# Nanobody contacts along a strand of an Lrp/AsnC family regulator

A proline set in a β-strand, between a valine and a leucine, marks the site examined on this Lrp/AsnC family transcriptional regulator from Myxococcia. A helix and nearby loops complete the surface. All structures and binding effects described here were computed, and none was measured.

Target sequence, possibly one domain of the protein: MAQRSYVLAGIEGSPDRADLARLVEQLLAIDDVAFAEPLVGQFDMLITLDTQKPLETVVKRLAEVKPLCNLVPLKANPVPPRERMHRNIEKIPLKP

Starting nanobody, numbered sequentially rather than by an antibody scheme: EVQLVESGGGLVQAGGSLRLSCVASGITISDSSLAWYRQPPGNERDWVATIFEDVIVYADSVKGRFTVSRDNAKNTLYLQMNSLEPEDTATYYCWDFFSNIWGQGTLVTVSS

Backbone model:
């Protein structure tokens, strides 16, 4: 089953609401993009991917979208499906 | 504690090459989302590239000239900079997304 992927991004400049709306429309027009959601915080946009392409291919395409910067690709860390015989859900150690 | 230490900066003529290193401790490079940033004199810090697992992505201004790699045995991130231009003059920083820790930076000066 394909692992969901995400890209956190910054936006260069100081976009107003109309600029953000146009950027969201532009991102959603990319086949591999399922959602694009403006954020308040360290990053300005969360981009949710729905794709069978290699993540690097899609991220490189996103890097061509001019106001985007500070790209941080991420992959979902799926929790194993609950199994009837085995309930071995323990705190997963944070990696350094 | 997480610590990142950059090195390899210096003075180089336009068209030249440099390789920067970022040695990490307190994290495992292969498990981290790491980035290079640079701060030109008198300007804000600009994103250069990010590496996460098998994904490497570059800012347009450096694409084709800069290459990110890592050596997991040495827990070290590299930035190979080729075809350097005076506009590449900056202090270069590595950054770990998960810990939000920055290195101290290493200065690169590209003369014309």
């Amino acid at each position: 089953m394909a692992q969901r992927s995400y890209v956190l991004a910054g936006i260069e400049g100081s976009p107003d609401r109309a600029d953000l709306a146009r950027l969201v429309e532009q991102l959603l027009a990319i086949d591999d993009v399922a959602f694009a959601e403006p954020l308040v915080g360290q990053f300005d946009m969360l981009i949710t991917l729905d794709t069978q392409k290699p993540l690097e291919t899609v991220v490189k395409r996103l890097a061509e979208v001019k106001p985007l910067c500070n790209l941080v690709p991420l992959k979902a860390n799926p929790v194993p499906p609950r199994e009837r015989m085995h309930r071995n859900i323990e705190k997963i150690p944070l990696k350094p | 504690e997480v610590q990142l230490v950059e090195s390899g900066g210096g003075l180089v003529q336009a068209g030249g090459s440099l390789r920067l290193s970022c040695v990490a401790s307190g994290i495992t490079i292969s498990d981290s989302s790491l980035a290079w940033y640079r701060q030109p004199p008198g300007n804000e810090r600009d994103w250069v590239a990010t590496i996460f697992e098998d994904v490497i992505v570059y800012a347009d201004s450096v694409k084709g000239r800069f290459t990110v790699s890592r050596d997991n045995a040495k827990n070290t991130l590299y930035l190979q900079m080729n075809s350097l231009e005076p506009e590449d003059t900056a202090t270069y920083y590595c950054w770990d997304f998960f810990s939000n820790i920055w290195g101290q930076g290493t200065l690169v000066t590209v003369s014309s």

In the starting model, the binder's CDR2 lay against the target's Pro73 strand and the helix bearing Glu56 and Val59. Framework residues Tyr37 and Trp47 met the target around Asn70, and Phe97 of CDR3 covered a hydrophobic patch. Each step applied replacements to the reference, the best design up to that point, and was compared with it.

## The Pro73 strand and CDR1

Step 1 combined G26K/F52P. Binder Gly26 had no steady target contact, whereas Phe52 rested on target Pro73, Leu74 and Lys75. The variant was predicted to bind far worse, and no reliable complex was modelled. Proline probably could not cover the strand as the aromatic ring had, although losing a flexible glycine may also have mattered.

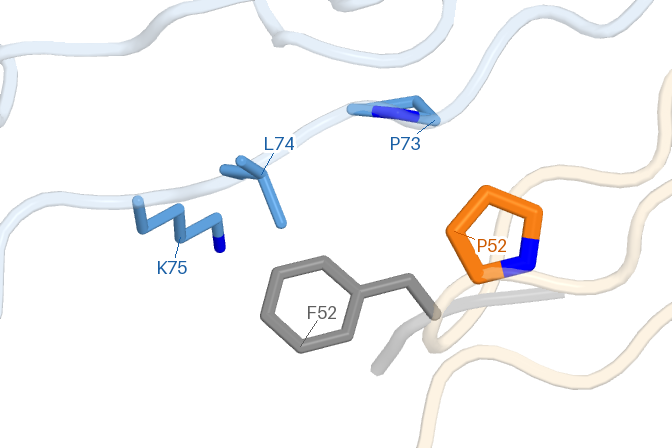
F52P beside target Pro73, Leu74 and Lys75, with the old side chain gray, the new one orange and target residues blue. The close-ups each come from a single predicted structure, whose polar contacts are dashed; the discussion ignores those that don't recur across predictions.

Step 2 introduced S30K at a CDR1 serine that made no lasting contact with the target. Predicted affinity was essentially unchanged. The lysine also stayed clear, so its charge presumably had no partner. The starting design remained the reference.

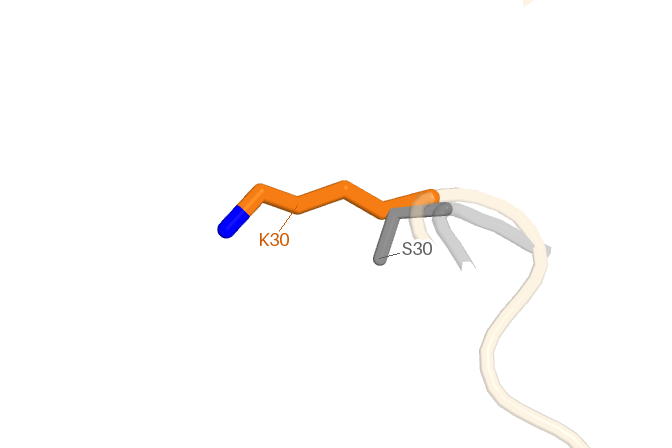
S30K, with no target residue near enough to be drawn.

## CDR3 and its surroundings

Step 3 paired I29V/N100Q. Binder Ile29 lay away from the target, and Asn100 only grazed target Gln42. This design was expected to be a stronger binder and became the reference. Val29 made no steady contact, but Gln100 hydrogen-bonded to Gln42. Its extra methylene plausibly brought the amide within reach, though neither replacement was tested alone.

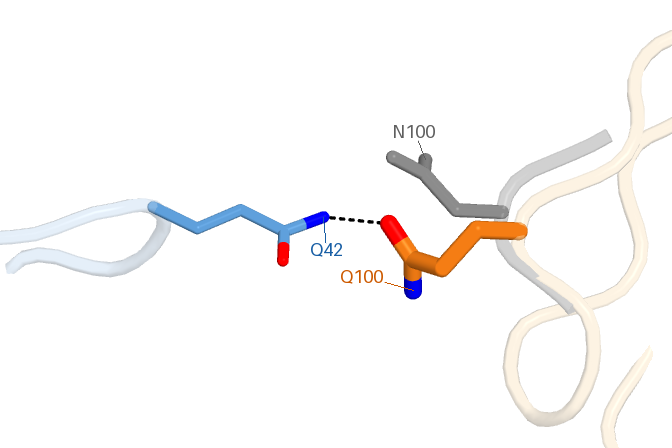
N100Q with target Gln42.

In step 4, F97P replaced the binder ring that lay against target Leu8, Phe43, Val72 and Leu74. A large predicted loss followed, with no dependable binding geometry. Proline likely left this hydrophobic patch poorly covered and may have distorted CDR3 as well.

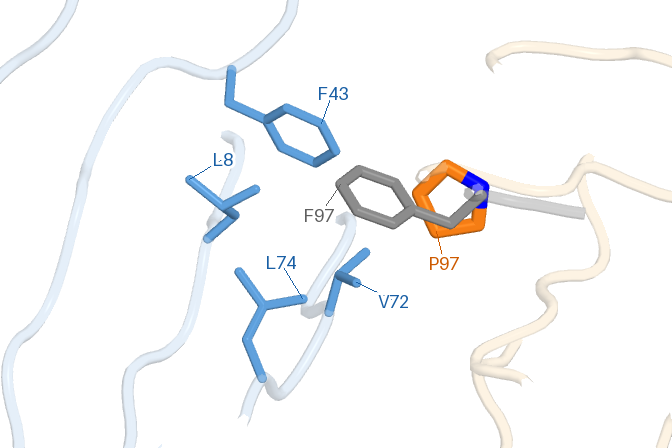
F97P with target Leu8, Phe43, Val72 and Leu74.

## The rim of the interface

Step 5 placed S33K in CDR1, where the serine lightly touched target Val72 and Pro73. The replacement was predicted to destabilize the complex severely, and the binder could not be placed with confidence. A long, charged side chain may have been hard to accommodate so close to the nonpolar strand.

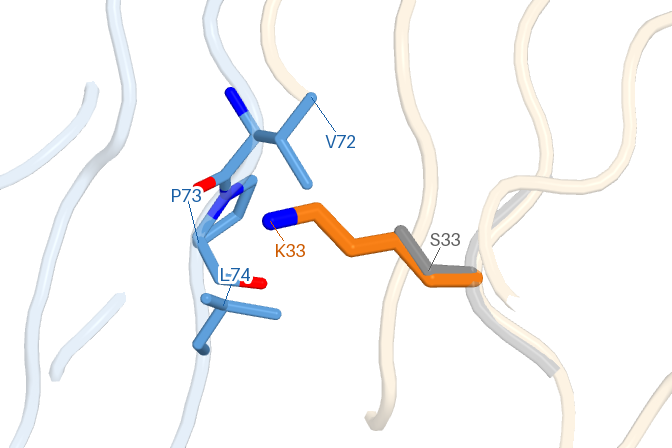
S33K laid onto the reference pose, with target Val72, Pro73 and Leu74.

Step 6 joined D54F/F98W. Binder Asp54 brushed target Glu56 and Lys75, while Phe98 had no stable contact. Predicted affinity fell sharply, and no convincing pose emerged. Removing an acid near Lys75 may have been costly, but the bulkier tryptophan could also have disturbed CDR3.

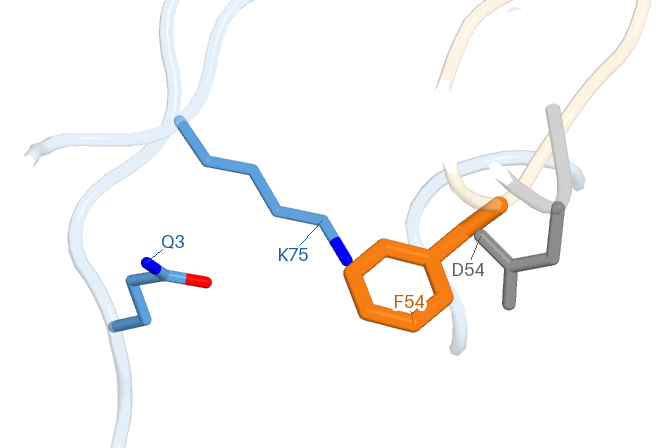
D54F laid onto the reference pose, with target Gln3 and Lys75.

Step 7 altered the same aspartate in D31M/D54Y, together with binder Asp31, which did not engage the target. This variant was expected to be a much weaker binder and had no reliable pose. Both aromatic replacements at position 54 thus accompanied losses, suggesting that a small acid suited this charged edge, although neither was isolated.

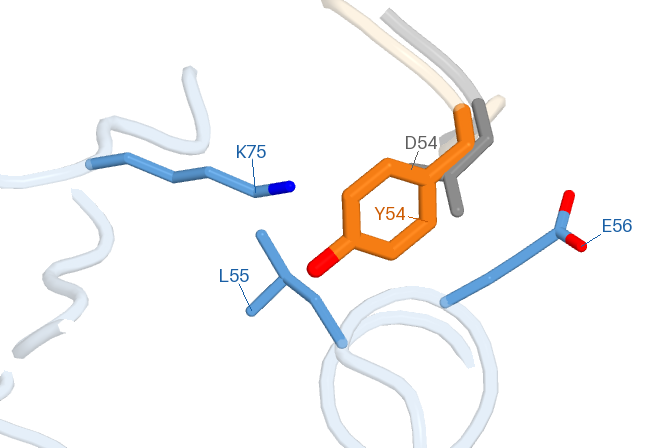
D54Y laid onto the reference pose, with target Leu55, Glu56 and Lys75.

In step 8, Y58V shortened a CDR2 side chain that only skimmed target Ala63. The design was predicted to bind better and was adopted as the reference. Val58 touched Ala63 just as lightly, but binder Lys63 gained a salt bridge to target Glu64. The benefit may have been indirect, with the smaller residue letting the nearby framework settle against the helix.

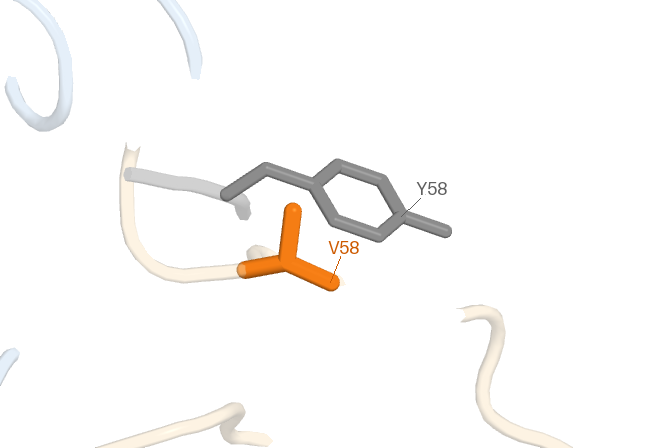
Y58V, with no target residue close enough to appear.

## The hydrophobic patch and the helix face

Step 9 tested F97H at the binder's contact with target Leu8, Phe43, Val72 and Leu74. Predicted affinity dropped steeply, leaving no credible model of the complex. Histidine kept a flat ring but was smaller and more polar, so hydrophobic surface was probably needed as well as shape.

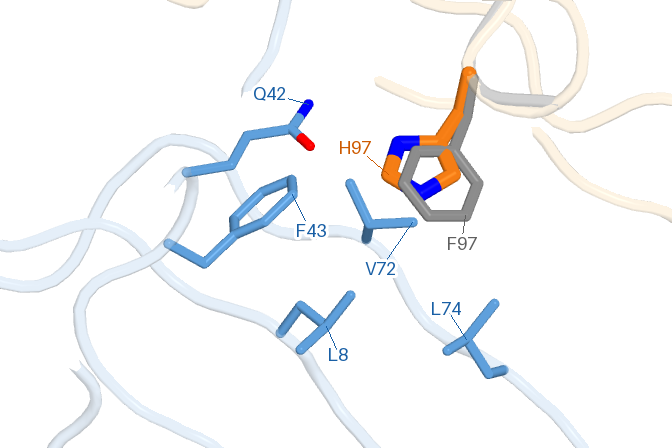
F97H laid onto the reference pose, with target Leu8, Gln42, Phe43, Val72 and Leu74.

Step 10 combined S33N/I56H. Binder Ser33 now just grazed target Val72, and Ile56 hydrogen-bonded through its backbone to target Glu56. The result was a predicted gain, and both replacements entered the reference. Asn33 bonded to the backbone of Pro73, His56 kept the backbone bond while adding a second hydrogen bond to Glu56, and binder Thr50 regained its packing on Pro73. A compact, neutral amide apparently fitted where lysine had not, and histidine suited an acidic neighbor. Their separate contributions were not resolved.

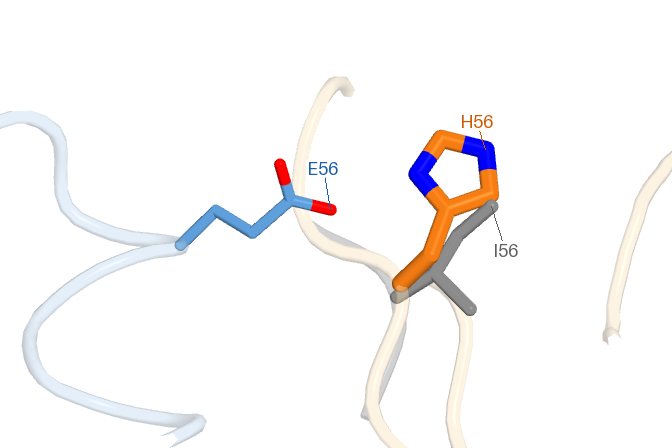
I56H with target Glu56.

Step 11 introduced two acids, F52E/V57D. Binder Phe52 had been lying on target Pro73 and Leu74, and Val57 against Val59 and Lys60. The pair was predicted to destabilize the complex greatly, and no trustworthy pose was found. Despite the nearby target lysines, placing carboxylates against largely nonpolar surfaces was probably unfavorable at one or both positions.

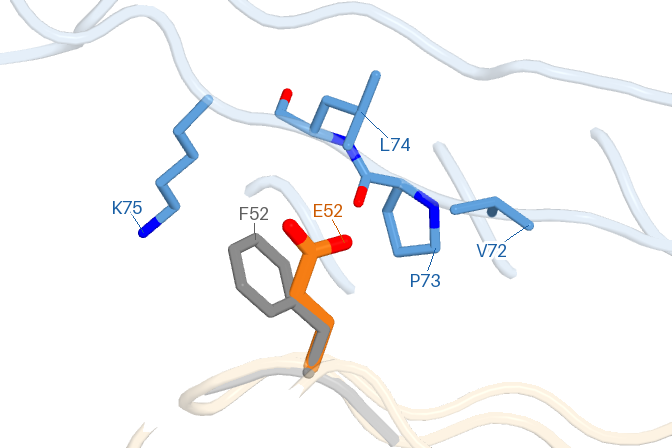
F52E laid onto the reference pose, with target Val72, Pro73, Leu74 and Lys75.

Step 12 applied V55P/F97H. Binder Val55 sat among target Leu55, Glu56, Val59 and Pro73, while Phe97 contacted Leu8, Phe43 and Val72. The variant was predicted to bind much worse and lacked a reliable pose. F97H had already caused a large predicted loss alone, so little could be inferred about the proline.

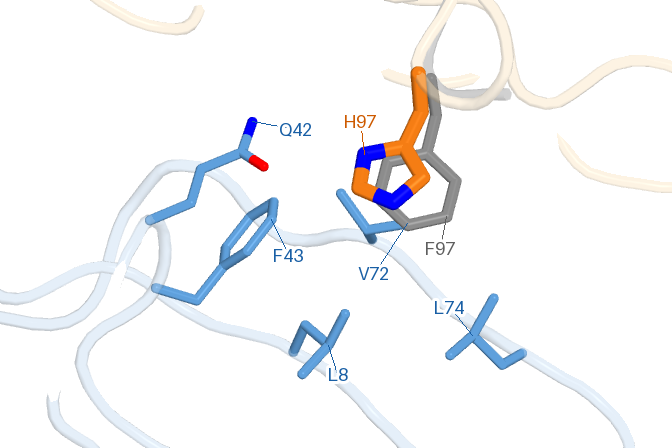
F97H laid onto the reference pose, with target Leu8, Gln42, Phe43, Val72 and Leu74.

## CDR2 between helix and strand

Step 13 changed adjacent residues with V55I/H56P. Binder Val55 bridged the target's helix and Pro73, and His56 made two hydrogen bonds to Glu56. Predicted affinity fell substantially, with no well-defined complex. Proline lacks both a backbone NH and a polar side chain, which likely compromised those bonds. Isoleucine might also have crowded the neighboring contact.

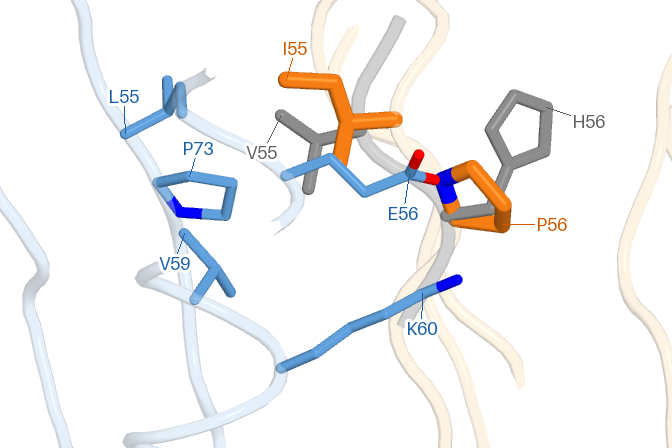
V55I/H56P laid onto the reference pose, with target Leu55, Glu56, Val59, Lys60 and Pro73.

Step 14 paired T50R/F97I. Binder Thr50 bonded to the backbone of target Leu71 and leaned on Pro73, while Phe97 covered Leu8, Phe43 and Val72. The design was expected to be a far weaker binder, and its placement was uncertain. Arginine may have been too large for the threonine's space, or isoleucine unable to match the ring's coverage.

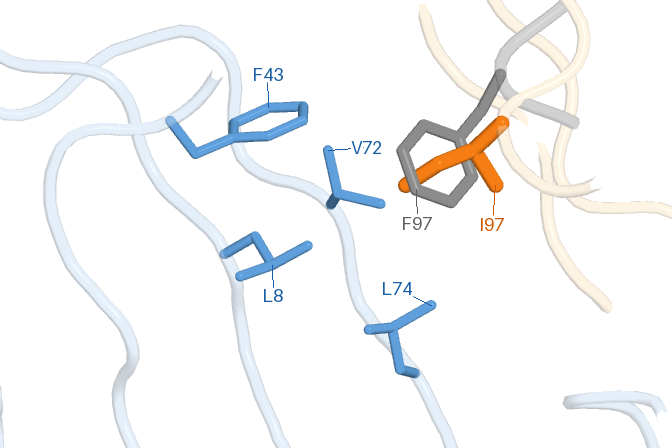
F97I with target Leu8, Phe43, Val72 and Leu74.

Step 15 combined T50E/V58S, replacing the same threonine at target Leu71 and Pro73 and the binder valine that brushed Ala63. There was a large predicted loss and no dependable pose. Glutamate, like arginine, was longer, charged and without threonine's hydroxyl, and so probably fitted poorly against the strand. An effect of Ser58 could not be excluded.

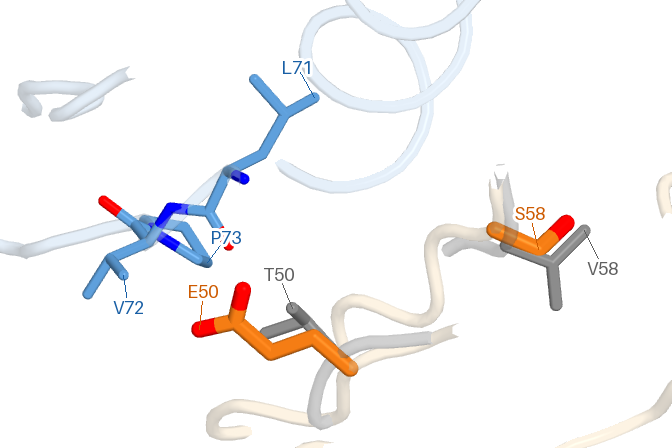
T50E/V58S laid onto the reference pose, with target Leu71, Val72 and Pro73.

Step 16 made the single replacement V55S, at the binder's contact with target Leu55, Glu56, Val59 and Pro73. It was predicted to bind far worse. Ser55 hydrogen-bonded to Glu56 and packed against that residue only. Binder Phe52 left Leu74 and picked up Leu55, Glu56 and Val59, Tyr37 lost its packing on Asn70, and His56 lost its backbone bond. One new polar contact apparently could not make up for the nonpolar fit that had held CDR2 in position.

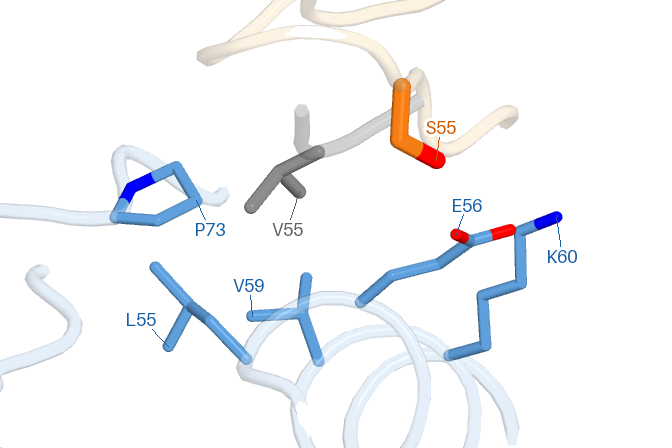
V55S with target Leu55, Glu56, Val59, Lys60 and Pro73.

## The resulting complex

The best design overall came from step 10 and carried I29V/S33N/I56H/Y58V/N100Q. It was predicted to bind far better than the starting nanobody, with a confidently modelled interface.

Final sequence: EVQLVESGGGLVQAGGSLRLSCVASGITVSDSNLAWYRQPPGNERDWVATIFEDVHVVADSVKGRFTVSRDNAKNTLYLQMNSLEPEDTATYYCWDFFSQIWGQGTLVTVSS

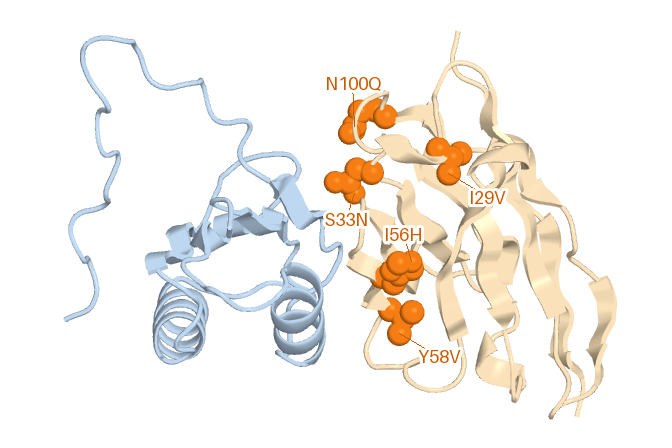
The whole final complex, with the target pale blue, the binder pale orange and side chains differing from the start as orange spheres.

## What the predictions favored at this site

The predictions favored a nonpolar center: binder Phe97 on target Leu8, Phe43 and Val72, Phe52 on Pro73 and Leu74, and compact valines at 55 and 57 against the helix. Single replacements supported this directly at positions 97 and 55, whereas evidence at 52 and 57 came from pairs. Binder Thr50 supplied a small hydroxyl-bearing side chain at the Leu71 backbone. Tyr37 and Trp47 lay around target Asn70 but were never varied.

At the rim, the favored design matched polar groups to nearby partners. Binder Asn33 met the Pro73 backbone, His56 met Glu56, and Gln100 met Gln42. Binder Glu53 and Asp54 formed salt bridges with target Lys75, as did binder Lys63 with Glu64. Valine was preferred to tyrosine at position 58.

The models argued against proline or histidine at 97, serine at 55 and lysine at 33. Less directly, they disfavored charges at 50, 52 and 57, aromatics at 54, and prolines in the contacting part of CDR2. Overall, the predicted gains came with the hydrophobic center retained and new polar contacts added around it.